The target is a DUF3368 domain-containing protein from Bacteroidota.

Target sequence: MLIVSDTSAISNLLLIDRLTLLKYVYQNIVIPPSVHTELLELAKFGGDISKYLAAEWIEIKTPSDILLIGNLLKDLDEGEAEAIVLAKELGADYLLIDERRGYKIADKMGLTAIGLIGVLLKAKSEGHIKKVLPIVDALRNDAGFWINDKFCDEIRILAGEQ

Starting minibinder sequence: RLRDLSPRQRRRLFVQLLSNPDMMDLYPEDELDELADPDSPLAQRYAKSYTPEQFEVFMRVFRRKYARWKERKRRRRRRQ

Predicted structure:
């Protein structure tokens, strides 16, 4: 199973010390160089990225289609554009992306996009975590992952939790 | 509102910049424009919430993403 990721899921899970959930669910993750650069910026801001740096199961690969990246940069951030193009070039099973515009573009290109909440739901279904909502609360409170109360209610229903 | 954020909320804004550049759509453009100017009163207020090294990183990342957000917004207006 081949997963390409942008920055969002990795940075959020790293900040709540749950990065290994990606390893348990997907085993191997590929990121473009721009995503690696953004994670290094987190360290310069004072974030502890030691567990990302130690994660040998995260591989950096460079997308080659510079023209397609350039077209996507008209509407997307660099990490998103590179991740989409890399996912296309590698024939990735999933693209892990949480940005709405990137999600729509990936879908239109025939990629299967998944979000961080989808990762948590899968991790619960596979027995890696018991409850999703405590992790969602940690994401909101400690990592700054923006989820409104309505979406939290939808997650509660999907997860079958109180 | 960017000018109403607490120091803790300002640090969380940095994580948002890394994770979700659409976060800029949540704030008034005039406040984003002000924060992008490092000499502005808003940027100076943000500087007080960080060490000098953290402020340098915050402003470099913010201004890079702001510039791309601004260009995409300009392109959308020309297409419409």
């Amino acid at each position: 199973m081949l997963i390409v990721s942008d920055t969002s899921a990795i940075s959020n899970l790293l900040l709540i010390d749950r990065l290994t959930l990606l390893k348990y669910v997907y085993q191997n993750i590929v990121i473009p160089p721009s995503v690696h650069t953004e994670l290094l910026e987190l360290a310069k801001f004072g974030g502890d990225i030691s567990k990302y740096l130690a994660a040998e199961w995260i591989e950096i690969k460079t997308p080659s289609d510079i023209l397609l990246i350039g077209n996507l940069l008209k509407d997307l951030d660099e990490g998103e554009a590179e991740a989409i193009v890399l996912a296309k070039e590698l024939g990735a099973d999933y693209l892990l992306i949480d940005e709405r515009r990137g999600y729509k573009i990936a879908d239109k290109m025939g990629l299967t996009a998944i979000g961080l909440i989808g990762v948590l739901l899968k991790a619960k279904s596979e027995g890696h975590i018991k409850k999703v909502l405590p992790i969602v609360d940690a994401l909101r409170n400690d990592a700054g992952f923006w989820i409104n109360d309505k979406f939290c209610d939808e997650i509660r229903i999907l997860a079958g939790e109180q | 509102r960017l000018r109403d954020l607490s120091p803790r909320q300002r640090r969380r804004l940095f994580v948002q910049l890394l994770s979700n550049p659409d976060m800029m759509d949540l704030y008034p453009e005039d406040e984003l424009d002000e924060l992008a100017d490092p000499d502005s009163p808003l940027a100076q207020r943000y500087a007080k919430s960080y060490t000098p090294e953290q402020f340098e990183v915050f402003m470099r990342v913010f201004r890079r993403k702001y510039a791309r957000w601004k260009e995409r917004k300009r392109r959308r207006r020309r297409r419409q």

All structures and binding outcomes here are computed, not measured.

## Variant 1

Q: The starting binder cannot be placed reliably on the target, so the contacts of its Val15, in helix 1, are unknown. What does p.Val15Ala do?

A: Predicted affinity decreases. The placement is still uncertain, so contacts offer no explanation. The starting design remains the running best.

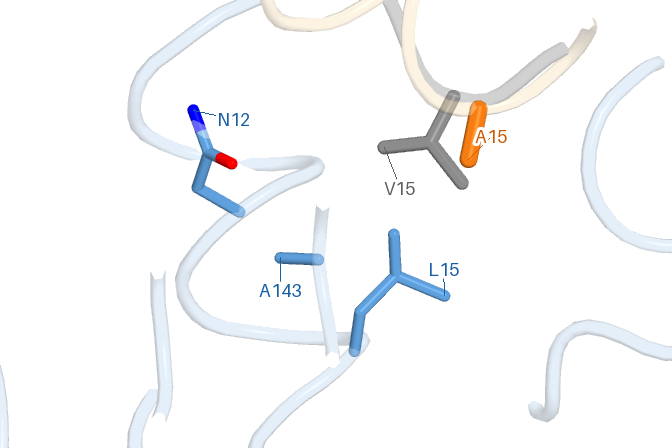
Binder mutation p.Val15Ala near target Asn12, Leu15 and Ala143, with the old side chain gray, the new one orange and target residues blue. These views use one predicted model apiece and draw its polar contacts as dashes; a bond that most other predictions lack is treated as absent in the text.

## Variant 2

Q: Binder Leu18 in helix 1 and Arg72 in helix 5 also lack known partners. How does p.Leu18Asn/p.Arg72Val fare?

A: The pair is predicted to destabilize the complex and is dropped. With no trustworthy pose, neither mutation can be singled out.

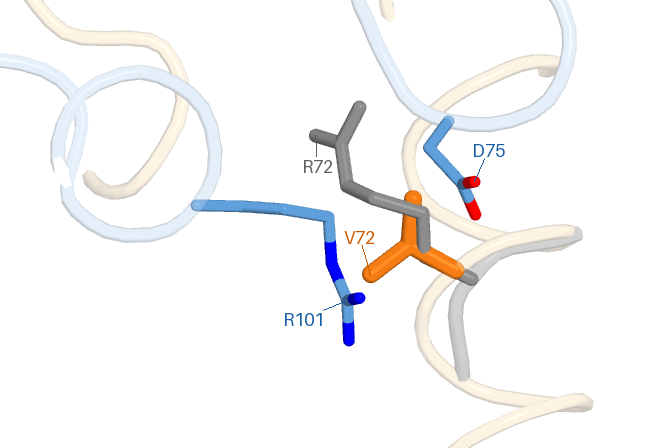
Binder mutation p.Arg72Val near target Asp75 and Arg101, with the old binder laid onto the new pose.

## Variant 3

Q: What happens if the binder's unplaced Val15 becomes aromatic, in p.Val15Tyr?

A: Predicted affinity increases, and this becomes the running best. A credible pose appears, with Tyr15 against target Leu15, Leu42 and Phe45 and hydrogen-bonded to the Phe45 backbone. The ring probably covers a hydrophobic patch that valine and alanine are too small to fill.

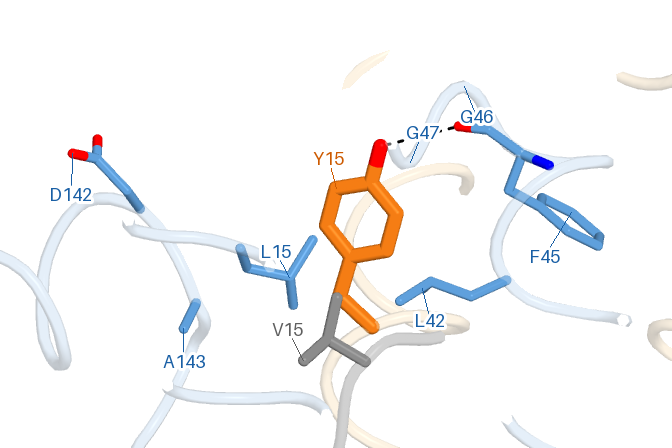
Binder mutation p.Val15Tyr with target Leu15, Leu42, Phe45 and Ala143.

## Variant 4

Q: Binder Leu18 now rests against target Glu38 and Leu42, loop residue Asn20 grazes target Gly144 and Trp146, and Arg64 in helix 5 forms a salt bridge with target Glu38. What follows from p.Leu18Ile/p.Asn20Leu/p.Arg64Leu?

A: Predicted affinity decreases sharply, and the running best stands. The pose becomes unreliable again. Leucine cannot replace arginine's salt bridge, and isoleucine may fit differently, but the three effects cannot be separated.

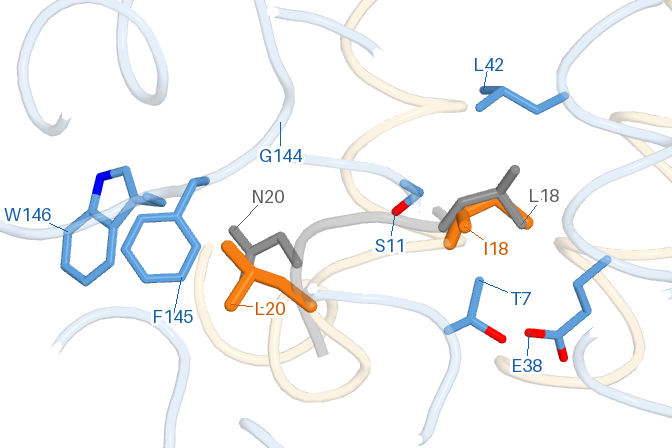
Binder mutations p.Leu18Ile/p.Asn20Leu amid target Glu38, Leu42, Gly144 and Trp146.

## Variant 5

Q: In binder helix 1, Ser19 hydrogen-bonds to target Ser11 and, through its backbone, Asn12. In helix 5, Gln54 touches target Phe45 and bonds to the target's Lys44 backbone. What about p.Ser19Gly/p.Gln54Glu?

A: This is predicted to stabilize the complex greatly, and both mutations are carried forward. Gly19 only brushes target Ser8, Ser11, Asn12 and Gly144, while Glu54 keeps the Phe45 contact. Binder Gln16 gains target Gly144, and binder Val61 gains target Glu41. Although hydrogen bonds are lost, glycine may let helix 1 settle more comfortably.

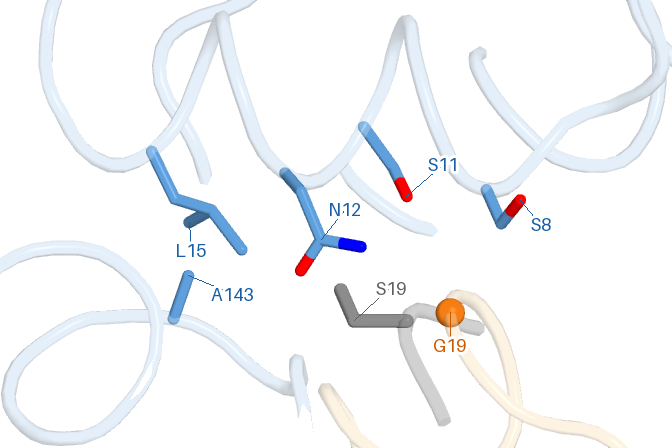
Binder mutation p.Ser19Gly beside target Ser8, Ser11 and Asn12.

## Variant 6

Q: Binder Arg12, in helix 1, hydrogen-bonds to the backbone of target Arg140, Asn141 and Ala143. Asp22, in helix 2, lies against the like-charged target Glu99. How does p.Arg12Gln/p.Asp22Glu compare?

A: Predicted affinity increases, giving a new running best. Of those backbone bonds, Gln12 retains the one to Ala143. Glu22 stays near Glu99 but adds a salt bridge and a backbone hydrogen bond with target Arg100. Glutamate's longer reach is a plausible cause, though it is not tested alone.

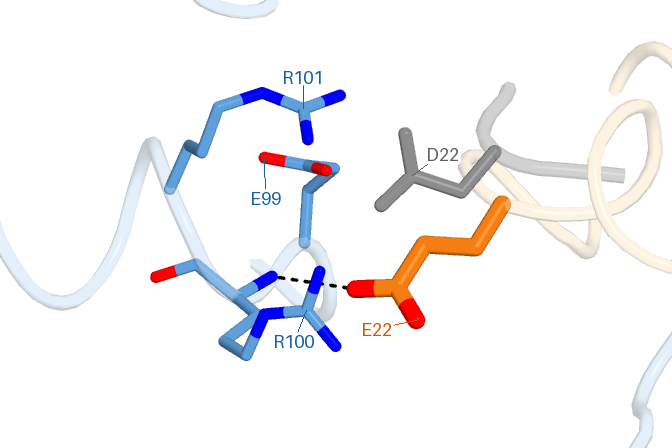
Binder mutation p.Asp22Glu with target Glu99, Arg100 and Arg101.

## Variant 7

Q: Binder Tyr46, in helix 4, has no lasting contact with the target. Does removing its hydroxyl with p.Tyr46Phe matter?

A: The mutation is predicted to destabilize the complex and is not kept. Phe46 also stays off the target, yet contacts shift elsewhere: binder Arg64 and Arg75 lose salt bridges to target Glu38 and Asp75, while binder Glu22 gains one to target Arg101. Any effect is presumably indirect, through the binder's own fold.

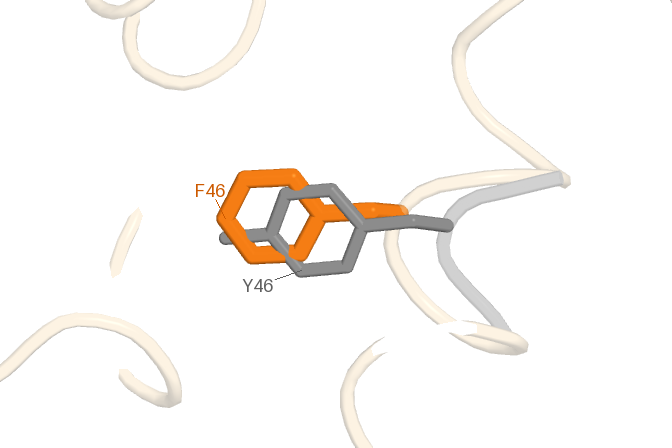
Binder mutation p.Tyr46Phe, with no target residue close enough to draw.

## Variant 8

Q: Binder Phe14, in helix 1, nestles against target Glu41, Leu42 and Phe45, while binder Glu22 pairs with target Arg100. What comes of p.Phe14Pro/p.Glu22Tyr?

A: A large decrease in predicted affinity rules this variant out. Pro14 reaches only Phe45, and Tyr22 keeps the bond to the Arg100 backbone but has no charge for a salt bridge. Proline also tends to distort helices, so either mutation could be responsible.

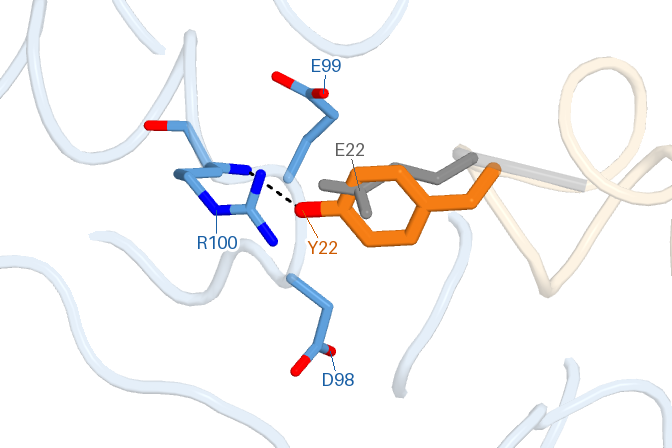
Binder mutation p.Glu22Tyr near target Asp98, Glu99 and Arg100.

## Variant 9

Q: Binder Leu18 contacts target Glu38 and Leu42, and binder Arg72 touches target Asp75 near the like-charged target Arg101. What is the effect of p.Leu18Ile/p.Arg72Ala?

A: Predicted affinity decreases, leaving the running best unchanged. Ala72 still touches Asp75, but Ile18 loses Leu42 and merely skims target Thr7, Ser11 and Glu38. Isoleucine branches closer to the backbone and may suit this spot less well, which would also fit variant 4, though neither variant isolates it.

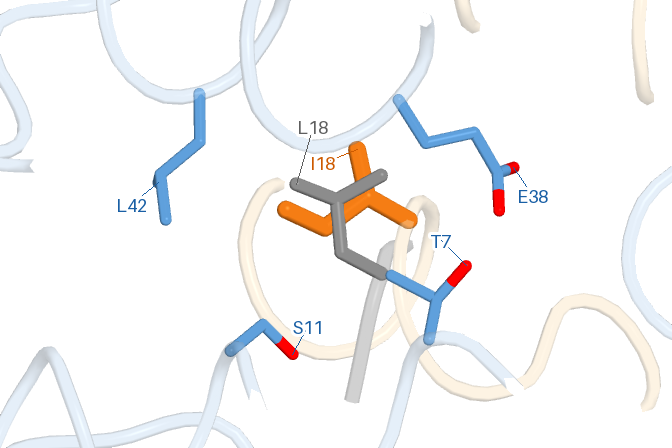
Binder mutation p.Leu18Ile among target Thr7, Ser11, Glu38 and Leu42.

## Variant 10

Q: Binder Leu26 in helix 2 meets target Trp146, loop residue Tyr50 meets target Phe45, and Arg72 lies beside target Asp75. Where does p.Leu26Ile/p.Tyr50Val/p.Arg72Asp lead?

A: It is predicted to destabilize the complex severely and is discarded. No dependable pose remains. Asp72 might be repelled by the target's Asp75 and Asp77, and Val50 might fall short of Phe45, but both ideas are conjecture.

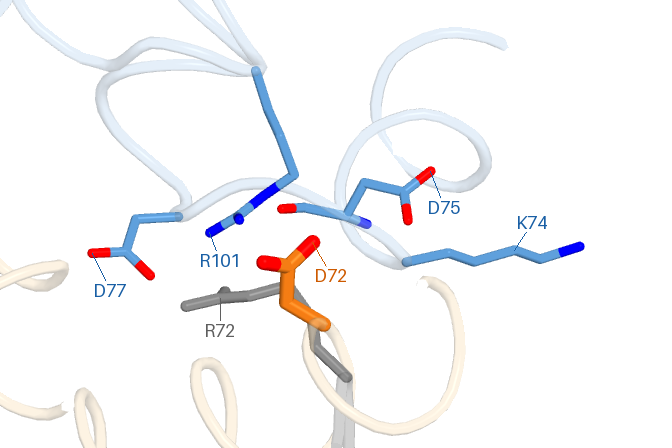
Binder mutation p.Arg72Asp near target Lys74, Asp75, Asp77 and Arg101, with the variant laid onto the earlier design's pose.

## Variant 11

Q: Binder Tyr50 leans on target Phe45, whereas Arg78 in helix 5 has no consistent partner. What does p.Tyr50Met/p.Arg78Ala bring?

A: Predicted affinity increases, and the variant takes over as the running best. Met50 preserves the Phe45 contact, and Ala78 stays clear of the target. Binder Arg11 gains a hydrogen bond to the Phe45 backbone, and binder Gln12 settles against target Ala143 and Gly144, although binder Arg64 loses its bridge to target Glu38. Flexible methionine may ease the fit around Phe45, but Ala78 could also contribute.

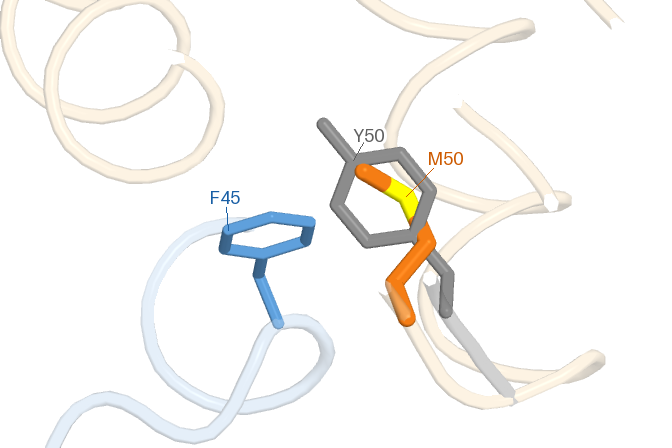
Binder mutation p.Tyr50Met beside target Phe45.

## Variant 12

Q: Binder Arg8, in helix 1, forms a salt bridge with target Asp142 and bonds to the target's Asn141 backbone. Binder Leu26 touches target Trp146. What changes with p.Arg8Ser/p.Leu26Phe?

A: Predicted affinity is essentially unchanged, so the running best stays. Neither new residue holds a lasting contact. The old interactions may be dispensable, or offset as binder Gln12 bonds to the backbone of target Arg140 and Ala143 and binder Phe14 regains target Leu42.

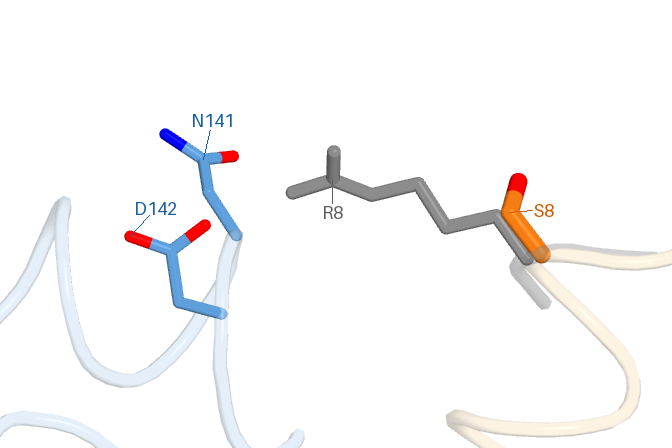
Binder mutation p.Arg8Ser near target Asn141 and Asp142.

## Variant 13

Q: Binder Leu13 in helix 1 and Met23 in helix 2 have no steady target partners, while Leu26 contacts target Trp146. How does p.Leu13Phe/p.Met23Ile/p.Leu26Asp fare?

A: The trio is predicted to stabilize the complex and becomes the running best. None of the new residues steadily touches the target. Instead, binder Arg68 and Arg72 gain contacts with target Glu78 and Leu76, and binder Arg79 forms a salt bridge with target Asp75. Changes within the binder may reposition helix 5, though no single mutation can be credited.

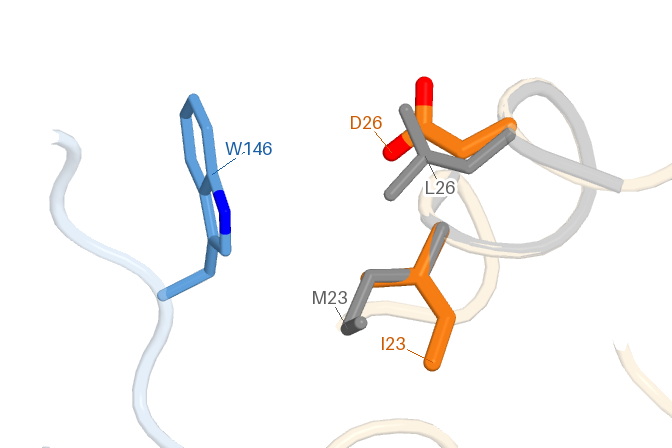
Binder mutations p.Met23Ile/p.Leu26Asp with target Trp146.

## Variant 14

Q: Binder Glu54 lies against target Phe45. What does restoring the original residue with p.Glu54Gln do?

A: Predicted affinity holds about level, and Glu54 is retained. Gln54 keeps the contact and bonds to the Phe45 backbone, while binder Arg11 and Met50 lose interactions with that residue. Charge seems unimportant here, hinting that Gly19 drove the gain in variant 5, albeit in a different background.

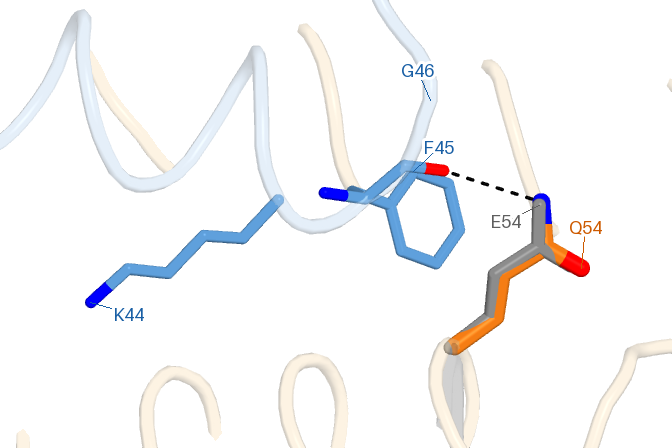
Binder mutation p.Glu54Gln beside target Lys44, Phe45 and Gly46.

## Variant 15

Q: Binder Tyr15 spans target Leu15, Leu42, Phe45 and Ala143, and Arg79 in helix 5 pairs with target Asp75. What results from p.Tyr15Leu/p.Arg79Leu?

A: Predicted affinity decreases, and the running best is kept. The binder's new Leu15 reaches only target Leu15 and Leu42, and Leu79 loses the salt bridge. Both losses may count, and the first agrees with this patch favoring a large ring.

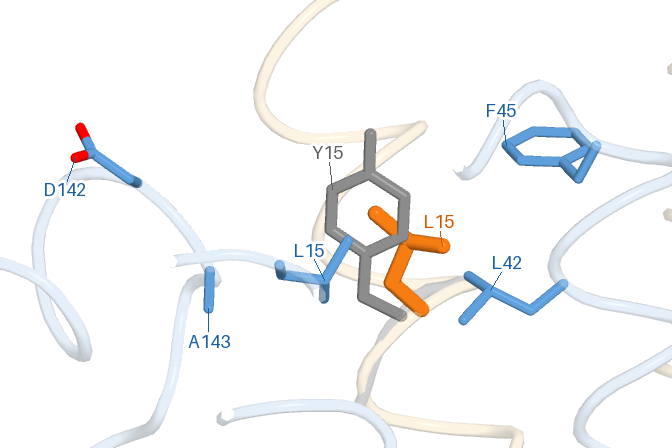
Binder mutation p.Tyr15Leu with target Leu15, Leu42, Phe45 and Ala143.

## What the target favors

The overall best is variant 13, which also carries the mutations of variants 3, 5, 6 and 11. It has a confidently modelled interface and far higher predicted affinity than the start.

Final sequence: RLRDLSPRQRRQFFYQLLGNPEIMDDYPEDELDELADPDSPLAQRYAKSMTPEEFEVFMRVFRRKYARWKERKRRRRARQ

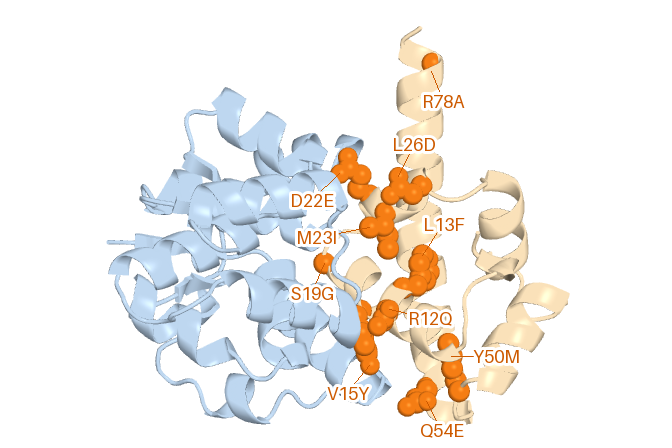
The final complex, with the target pale blue, the binder pale orange and side chains that differ from the start as orange spheres.

The predictions favor hydrophobic cover for target Leu15, Leu42 and Phe45. Tyrosine at binder position 15 has the clearest support, joined by Phe14, Leu18, Met50 and Phe58. Nearby, they favor tiny Gly19, with polar Gln12 and Gln16 bonding to the target backbone at Asn141 and Ala143.

Around this core, the modelled charges are largely complementary. Binder Glu22 and Asp25 pair with target Arg101, while Arg60, Arg64, Lys65, Arg68 and Arg79 in helix 5 meet target Glu41, Glu38, Asp77, Glu78 and Asp75. The binder's contacts from positions 8 and 26 appear optional, and position 54 accepts glutamate or glutamine.

The predictions argue against smaller side chains at binder position 15 and against removing the Tyr46 hydroxyl. Less certainly, since these mutations came in combinations, they disfavor proline at 14, replacing Leu18, valine at 50, and losing the charges at 22, 64, 72 or 79.